# Shaping a minibinder for L-2,4-diaminobutyric acid acetyltransferase

The target is L-2,4-diaminobutyric acid acetyltransferase from Planctomycetaceae, possibly a single domain of the protein. Its binding site combines a hydrophobic helical patch, aromatic side chains on strands, and loops rich in acidic residues. The binder is a 65-residue, three-helix miniprotein.

Target sequence: MNESDNQKLTLRQPTTMDAGWMWRLVRETGVLDSNSCYLYLLLCRDFSESCIVAEDGSRIVGFISGYRPPETPNTLFIWQVGVSQSARRRGIALRMLISLVDRCRQQQGLEYVEATVTADNQASRRLFEKYANANRLDINEETGFVESEFVFGGHDAEPRLRIGPLNTTELRISELAP

Starting binder sequence: SFAAAVAALLESGTPDGKRRFARLLREAMREMRRASRNRDEGEQRKADSLVIALLSLYKRYLQRR

The predicted pose of the binder on its target:
């Protein structure tokens, strides 16, 4: 990674002070599903350990939100990945994902990374494939859900990507910490 | 009530209850995406509220653990 290309970029756990910036970033991109600003406040307050922000100078230019599912607490589920259009082509999404996973593994056991991706959102799929390839991890795809658990009743299957198990050959990635 | 039924999934402590809660959360997130693409503001607000409620219930469950 070239330092000249990524000067002043800080990857860190969010605080509630970041929620407004995350919400604005989602609205500016136009491609992420819009949510209330309160949802981002909740994520930054209650789920910050499974989230990360990218800060370039004084601005948030990217974020990842996620959580550990209750039935598989050794899995990190990635919900949203957003990068400002002005900050694209700097590998920020991949850098955030690497840093987030490394931090989560160090805090508590983590064996899998999962995400749902849509057929018409190939940028997300490519991100997870790059991550798996860079770390020499298996990546598998499930066809998604075939039935709703409750009232939603969707027929749309969303592919779910599952990366792992994460190996104890840890730290083959050249960056460990800032 | 619906909220009580959802909370019971986590409070059961069983693997099945936990799996069903996680599935519901993913379904709510998926519905938010669908409603956004269809520009259905009413369904967007409903899905947003549901995701918030589910995450809040999950945080309370984690705190009592």
């Amino acid at each position: 990674m070239n330092e000249s290309d990524n000067q002043k970029l800080t990857l860190r756990q969010p605080t509630t002070m970041d929620a407004g910036w995350m919400w604005r970033l989602v609205r500016e991109t136009g491609v992420l599903d819009s949510n209330s600003c309160y949802l981002y406040l909740l994520l930054c307050r209650d789920f910050s350990e499974s989230c990360i922000v990218a800060e370039d100078g004084s601005r948030i230019v990217g974020f990842i939100s996620g959580y550990r599912p209750p039935e598989t607490p050794n899995t990190l589920f990635i919900w949203q990945v957003g990068v400002s259009q002005s900050a694209r082509r700097r590998g920020i999404a991949l850098r955030m994902l690497i840093s987030l996973v490394d931090r989560c593994r160090q805090q508590q056991g983590l064996e899998y990374v999962e995400a749902t991706v849509t057929a018409d959102n190939q940028a997300s799929r490519r991100l997870f494939e790059k991550y798996a390839n860079a770390n020499r991890l298996d990546i598998n795809e499930e066809t998604g859900f075939v039935e709703s658990e409750f009232v939603f009743g969707g027929h749309d299957a969303e592919p779910r990507l599952r990366i792992g198990p994460l190996n104890t050959t840890e730290l083959r990635i050249s960056e460990l910490a800032p | 009530s619906f909220a009580a039924a959802v909370a019971a999934l986590l409070e059961s402590g069983t693997p099945d209850g936990k799996r069903r809660f996680a599935r519901l959360l993913r379904e709510a997130m998926r519905e938010m995406r669908r409603a956004s693409r269809n520009r259905d503001e009413g369904e967007q607000r409903k899905a947003d509220s549901l995701v918030i409620a589910l995450l809040s219930l999950y945080k309370r469950y984690l705190q009592r653990r």

Every structure and every change in binding described here is computed, and none is measured. Each variant makes several swaps in the binder and is compared with the running best, initially the starting design.

## Helix 2 and the flanking contacts

If Arg26Lys, Arg34Lys and Lys59Leu were made, binding would probably be severely compromised. Binder Arg26 lies against target Phe77, and Arg34 only grazes the target. On helix 3, Lys59 hydrogen-bonds to the backbone of target Asp46, which a leucine side chain cannot do. That loss may matter, but the variant has no reliable pose to inspect.

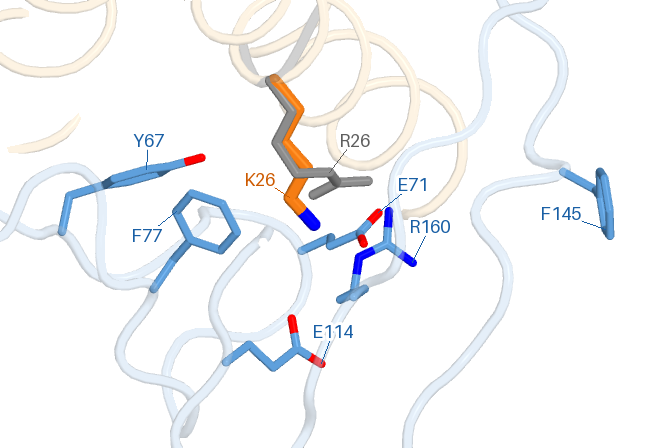
Arg26Lys near target Phe77 and Arg160, with the old side chain in gray, the new one in orange and target residues in blue. Throughout, dashed lines are the polar contacts of just the one model drawn; the text goes by what most predictions agree on, which may be fewer bonds.

Relative to the running best, Leu9Phe, Arg20Ile and Arg23Lys make the predicted interaction weaker. Both binder arginines form salt bridges with target Glu149. Ile20 makes no lasting contact, while Lys23 bonds to that glutamate's backbone instead and rests on target Phe145. On helix 1, position 9 loses touch with target Phe150. Giving up the charge pairs plausibly contributes.

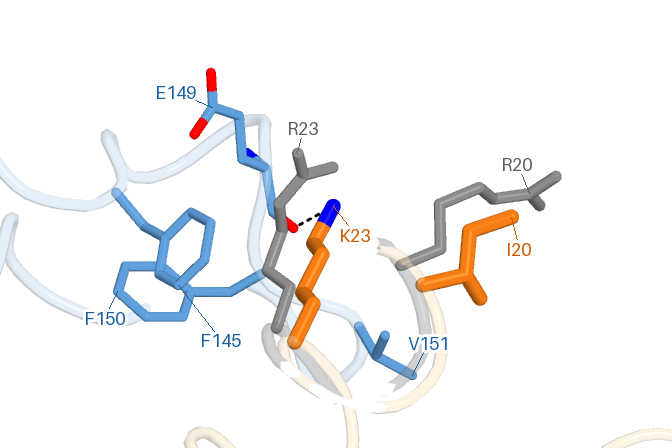
Arg23Lys and Arg20Ile beside target Phe145, Glu149 and Phe150.

Probably, Leu24Gln, Leu50Ile and Tyr58Glu leave the binder holding the target far less tightly. No dependable pose emerges. Both original leucines touch target Phe152, while binder Tyr58 lies against target Phe47 and Pro70 and hydrogen-bonds to the Arg68 backbone. Glutamate would put a charge where a ring meets nonpolar surface, a likely cost, though Gln24 also sacrifices hydrophobic character.

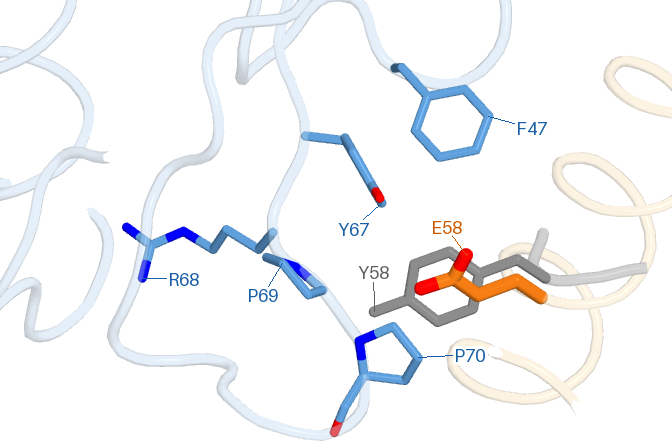
Tyr58Glu among target Phe47, Arg68 and Pro70.

With Leu9Tyr, Lys18Leu and Arg26Tyr in place, predicted binding falls. Binder Tyr9 loses target Phe150, while Leu18 keeps the lysine's contacts with target Pro70 and Glu71. Tyr26 leaves target Phe77 for Thr116 and a hydrogen bond to Glu158. It also removes a positive charge near target Arg160, but any relief from repulsion appears insufficient to offset the other changes.

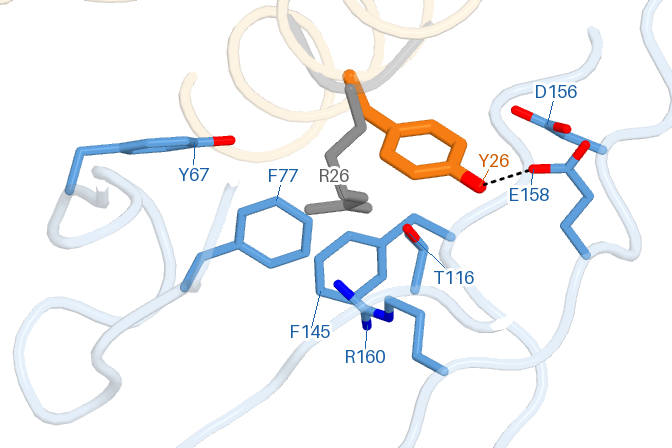
Arg26Tyr with target Phe77, Thr116, Glu158 and Arg160.

If Arg26Gln, Asp48Asn and Tyr58Ala were made, binding would probably suffer greatly. The binder has no credible placement. Its Asp48 hydrogen-bonds to both the side chain and backbone of target Ser36, and neutral asparagine may be a poorer acceptor. Ala58 removes the tyrosine ring and hydroxyl, while Gln26 gives up a charge. Their separate effects are unknown.

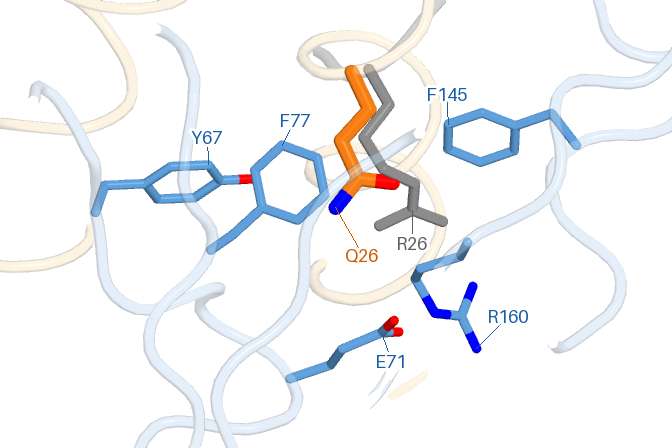
Arg26Gln near target Glu71, Phe77 and Arg160.

## The aromatic surfaces facing helix 2

Relative to the running best, Ala28Trp, Glu31Leu and Leu50Met weaken the predicted interaction. Binder Trp28 reaches target Phe152 more fully than alanine does, and Leu31 keeps its contact there, but Met50 loses it. Elsewhere, binder Leu9, Arg20 and Ala22 lose interactions. Adding hydrophobic bulk beside this exposed ring may simply rearrange contacts without improving the overall fit.

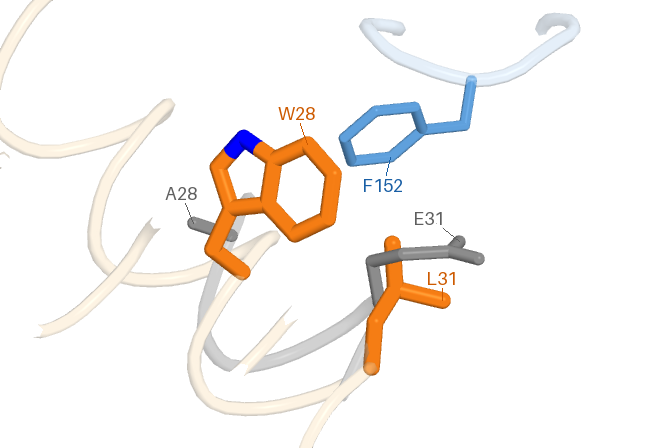
Ala28Trp and Glu31Leu beside target Phe152.

Arg23Met, Arg26Lys and Ala28Val probably leave the binder less tightly bound. Binder Met23 touches target Phe145 and Glu149 but cannot form arginine's salt bridge. Lys26 stays on target Phe77, so this swap is compatible with a defined pose, and Val28 meets target Phe152. The missing bridge, along with binder Leu9 and Leu24 leaving target Phe150, may outweigh the gains.

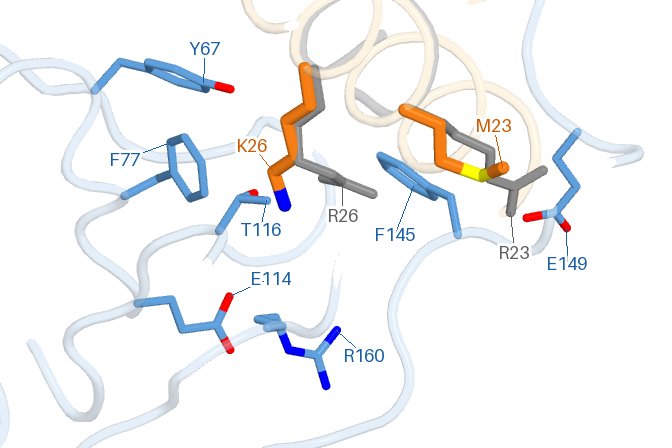
Arg26Lys and Arg23Met with target Phe77, Phe145 and Glu149.

With Ala22Ser, Met29Arg and Arg30Phe in place, predicted binding rises, and this variant becomes the running best. Binder Ser22 trades contact with target Pro70 for a hydrogen bond to the Glu71 backbone. Arg29 keeps methionine's contacts with target Tyr67 and Trp79, adds Phe77, and hydrogen-bonds to Tyr67. Phe30 remains against target Glu158.

Arginine plausibly suits this aromatic cluster because its long chain can lie along rings while its flat, charged tip donates hydrogen bonds. The gain, however, belongs to the three swaps together.

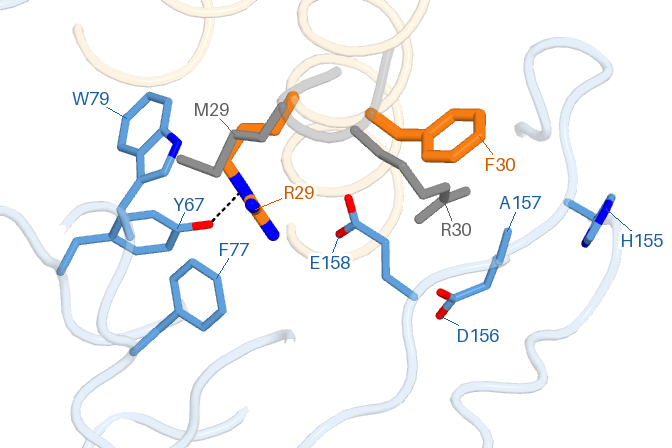
Met29Arg and Arg30Phe with target Tyr67, Phe77, Trp79 and Glu158.

If Leu25Gln, Glu27His and Leu55Phe were made, binding would probably be badly compromised. Binder Phe55 extends leucine's contacts to target Leu39, Leu43 and Tyr67, and Gln25 spreads from target Tyr67 onto Phe77 and Trp79. Yet the pose shifts. His27 loses its hold on the target, and binder Ser22 and Arg29 lose their bonds to target Glu71 and Tyr67. The larger ring may displace the binder, although polar Gln25 could also be responsible.

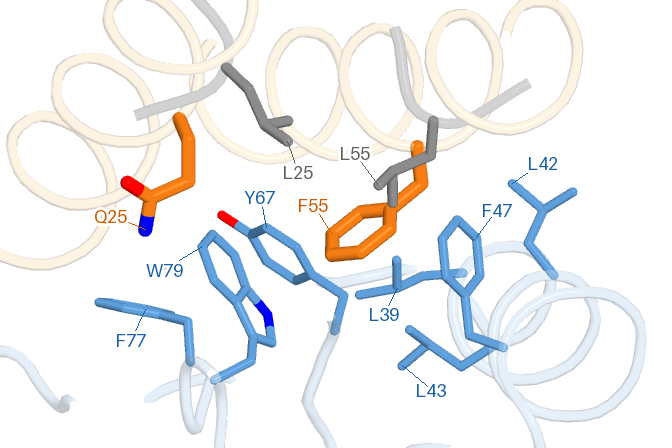
Leu55Phe and Leu25Gln with target Leu39, Leu42, Phe47, Tyr67 and Trp79.

## The target's helical patch and adjoining loop

Relative to the running best, Lys18Asn, Ile52Tyr and Lys59Tyr make the modelled interaction weaker. Binder Asn18 settles on target Pro70, and Tyr52 touches the same target residues as isoleucine: Tyr38, Leu39 and Leu42. Tyr59 stays against target Asp46 and Phe47 but lacks lysine's backbone hydrogen bond. The added rings find no new partners, so losing that bond and a positive charge beside an aspartate may tip the balance.

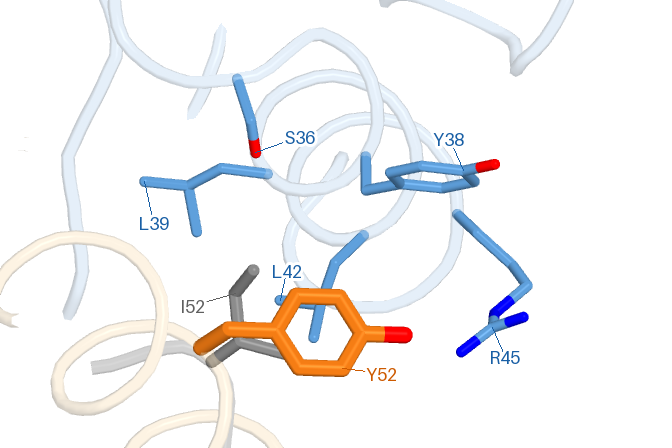
Ile52Tyr against target Tyr38, Leu39 and Leu42.

Probably, Arg20Glu, Met32Ser and Ser56Thr leave the binder holding about as tightly, so the running best stands. Binder position 20, by now resting on target Phe150, loses contact. Ser32 gives up methionine's contacts with target Asn35, Leu39 and Trp79, while position 56 still only brushes target Leu42. The contacts do not explain why these losses cost so little.

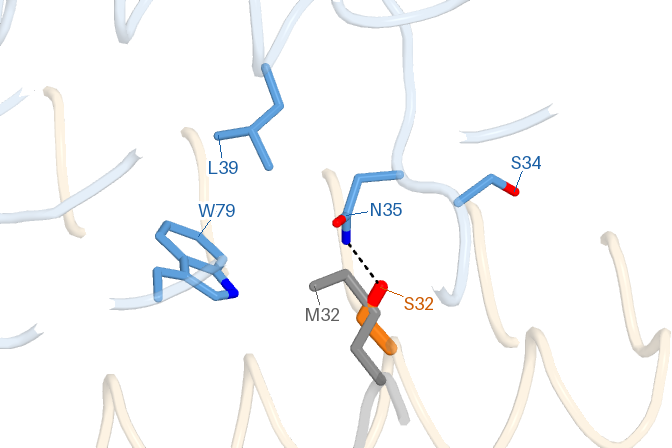
Met32Ser near target Asn35, Leu39 and Trp79.

With Val6Ala, Lys18Arg and Asp48Glu in place, predicted binding rises, and all three swaps join the running best. Binder position 6 has no stable target contact either way. Arg18 rests on target Pro70, which lysine only grazes in the preceding best. Glu48 keeps aspartate's hydrogen bonds to target Ser36 and also packs against it, perhaps helped by its extra methylene. The unchanged binder Glu27 gains hydrogen bonds to target Ser148 and His155. No single swap can be credited.

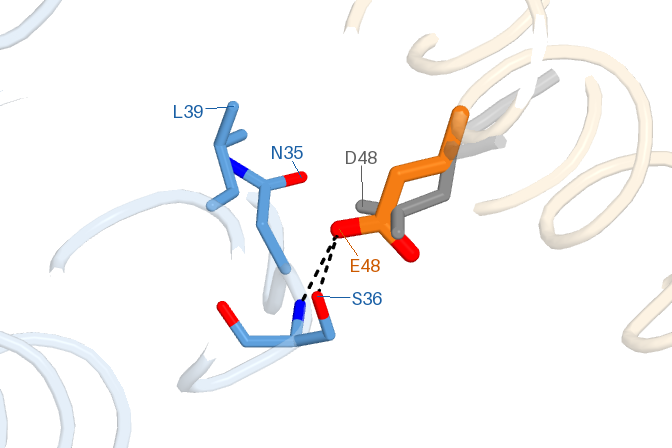
Asp48Glu beside target Asn35, Ser36 and Leu39.

If Arg37Met, Ile52Val and Tyr58Glu were made, binding would probably be greatly impaired. No trustworthy pose is found. Binder Met37 cannot keep arginine's salt bridge with target Asp120, and Val52 offers less surface to target Tyr38 and Leu42. Glu58 again removes the ring from target Phe47 and Pro70, strengthening the suspicion that the binder depends on this tyrosine.

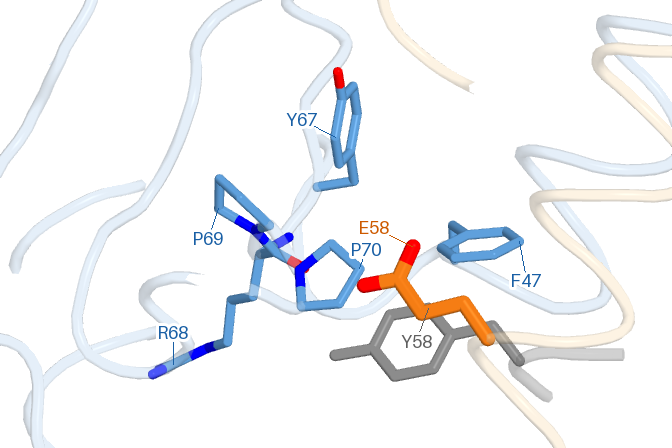
Tyr58Glu near target Phe47, Tyr67, Arg68 and Pro70.

## Polar contacts along the target's loops

Relative to the running best, Ser22Ala, Ser36Gly and Glu48Met weaken the predicted interaction. Binder Ala22 touches target Pro70 and Glu71 without serine's hydrogen bond. Met48 likewise touches target Asn35 and Ser36 without glutamate's bonds. The binder's own position 36 stays marginal, though glycine can destabilize a helix. These loops appear to reward polar partners more than contact alone.

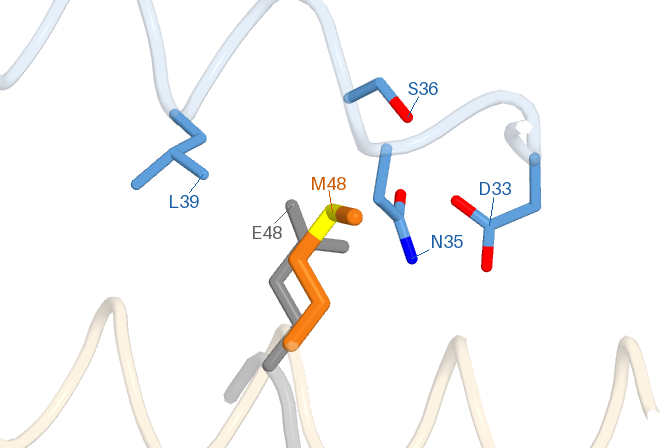
Glu48Met beside target Asn35 and Ser36.

Ser22Lys, Glu27Asp and Glu31Asp probably leave the binder much less tightly bound. Binder Lys22 forms a salt bridge with target Glu71, but binder Arg26 loses the bridge it now has there, and the lysine approaches positive target Arg160. Both shorter acids leave target Phe150 for His155. Position 27 loses its hydrogen bonds, while Asp31 gains one. Charge crowding and aspartate's poor helix propensity may both contribute.

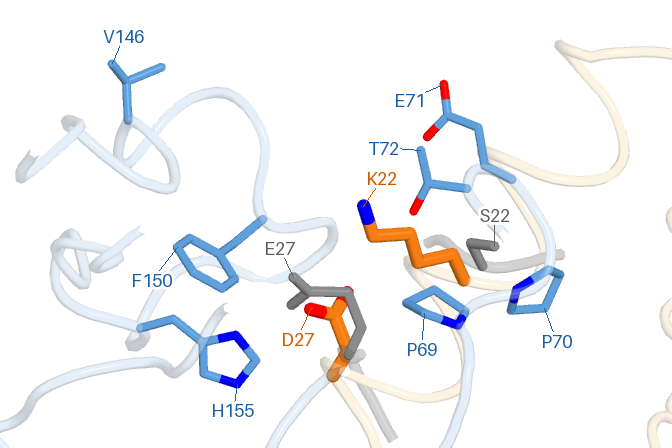
Glu27Asp and Ser22Lys with target Pro69, Glu71, Phe150 and His155.

## Around target Phe47 and Phe150

With Ser36His, Leu55Thr and Tyr58Val in place, predicted binding falls steeply. The variant has no convincing pose. Binder Ser36 scarcely meets the target, whereas Leu55 covers target Leu42 and Phe47, and Tyr58 spans target Phe47, Arg68 and Pro70. Threonine and valine are shorter and branch close to the backbone, so they probably fill this surface poorly and favor the helix less.

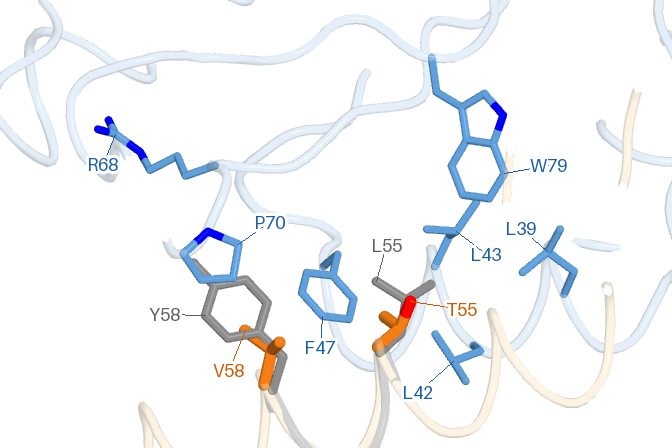
Tyr58Val and Leu55Thr laid onto the earlier design's pose, near target Leu42, Phe47, Arg68 and Pro70.

If Leu50Trp, Leu55Ile and Lys59Ile were made, binding would probably be far weaker. Binder Trp50 moves from target Phe150 to Phe152. Ile55 keeps target Phe47 but exchanges Leu42 for Trp79, and Ile59 loses the bond to the target's Asp46 backbone. All three new residues are hydrophobic, which suggests that shape and hydrogen bonding matter here as well as greasiness.

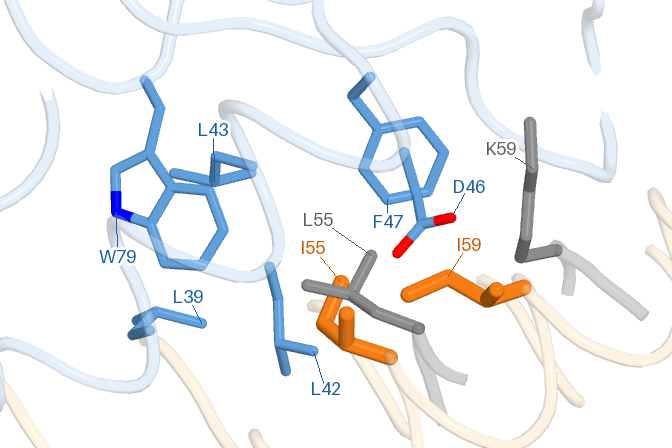
Leu55Ile and Lys59Ile with target Leu42, Asp46, Phe47 and Trp79.

Relative to the running best, Leu10Ile, Arg19Gln and Glu27Leu make the predicted interaction neither clearly stronger nor weaker, and they are not kept. Binder position 10 still skims target Pro70, and position 19 stays on target Glu71. Leu27 abandons the hydrogen bonds to target Ser148 and His155 and rests on Phe145. Those bonds therefore seem dispensable, perhaps because nonpolar contacts compensate.

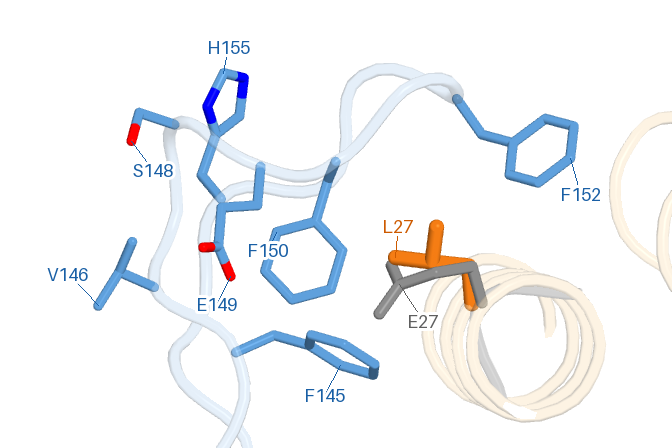
Glu27Leu with target Phe145, Ser148, Phe150 and His155.

## The resulting interface

The best design overall carries Val6Ala, Lys18Arg, Ala22Ser, Met29Arg, Arg30Phe and Asp48Glu. It is predicted to bind better than the starting design, with a confidently modelled interface.

Final binder sequence: SFAAAAAALLESGTPDGRRRFSRLLREARFEMRRASRNRDEGEQRKAESLVIALLSLYKRYLQRR

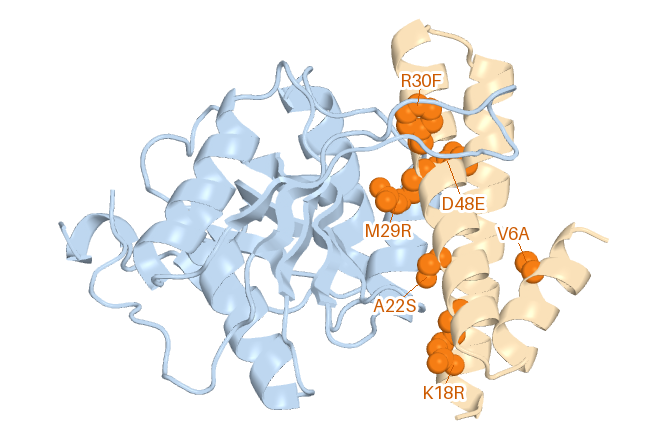
The whole final complex, with the target in pale blue, the binder in pale orange and side chains that differ from the start as orange spheres.

Because swaps always come in groups, the lessons about individual positions are inferences. On binder helix 3, the predictions favor Tyr58 against target Phe47 and Pro70, bonded to the Arg68 backbone, with Leu55 and Ile52 covering the hydrophobic patch around target Leu42. Every variant replacing Tyr58 loses its pose, and every one replacing Leu55 fares far worse. Flanking this patch, the favored residues are a hydrogen-bond donor, binder Lys59, at target Asp46 and an acceptor, binder Glu48, at target Ser36.

On helix 2, the predictions favor Arg29 across target Tyr67, Phe77 and Trp79, a small polar Ser22 at target Glu71, and Phe30 beside target His155 and Glu158. The best design also keeps binder Arg26, Arg33 and Arg37 paired with target acids. Binder positions 19, 20, 27 and 32 appear more tolerant, at least for certain replacements. The predictions argue against crowding positive charge near target Arg160, trading the bonds at binder positions 22, 48 and 59 for nonpolar contact, and adding bulk where a smaller side chain already fits.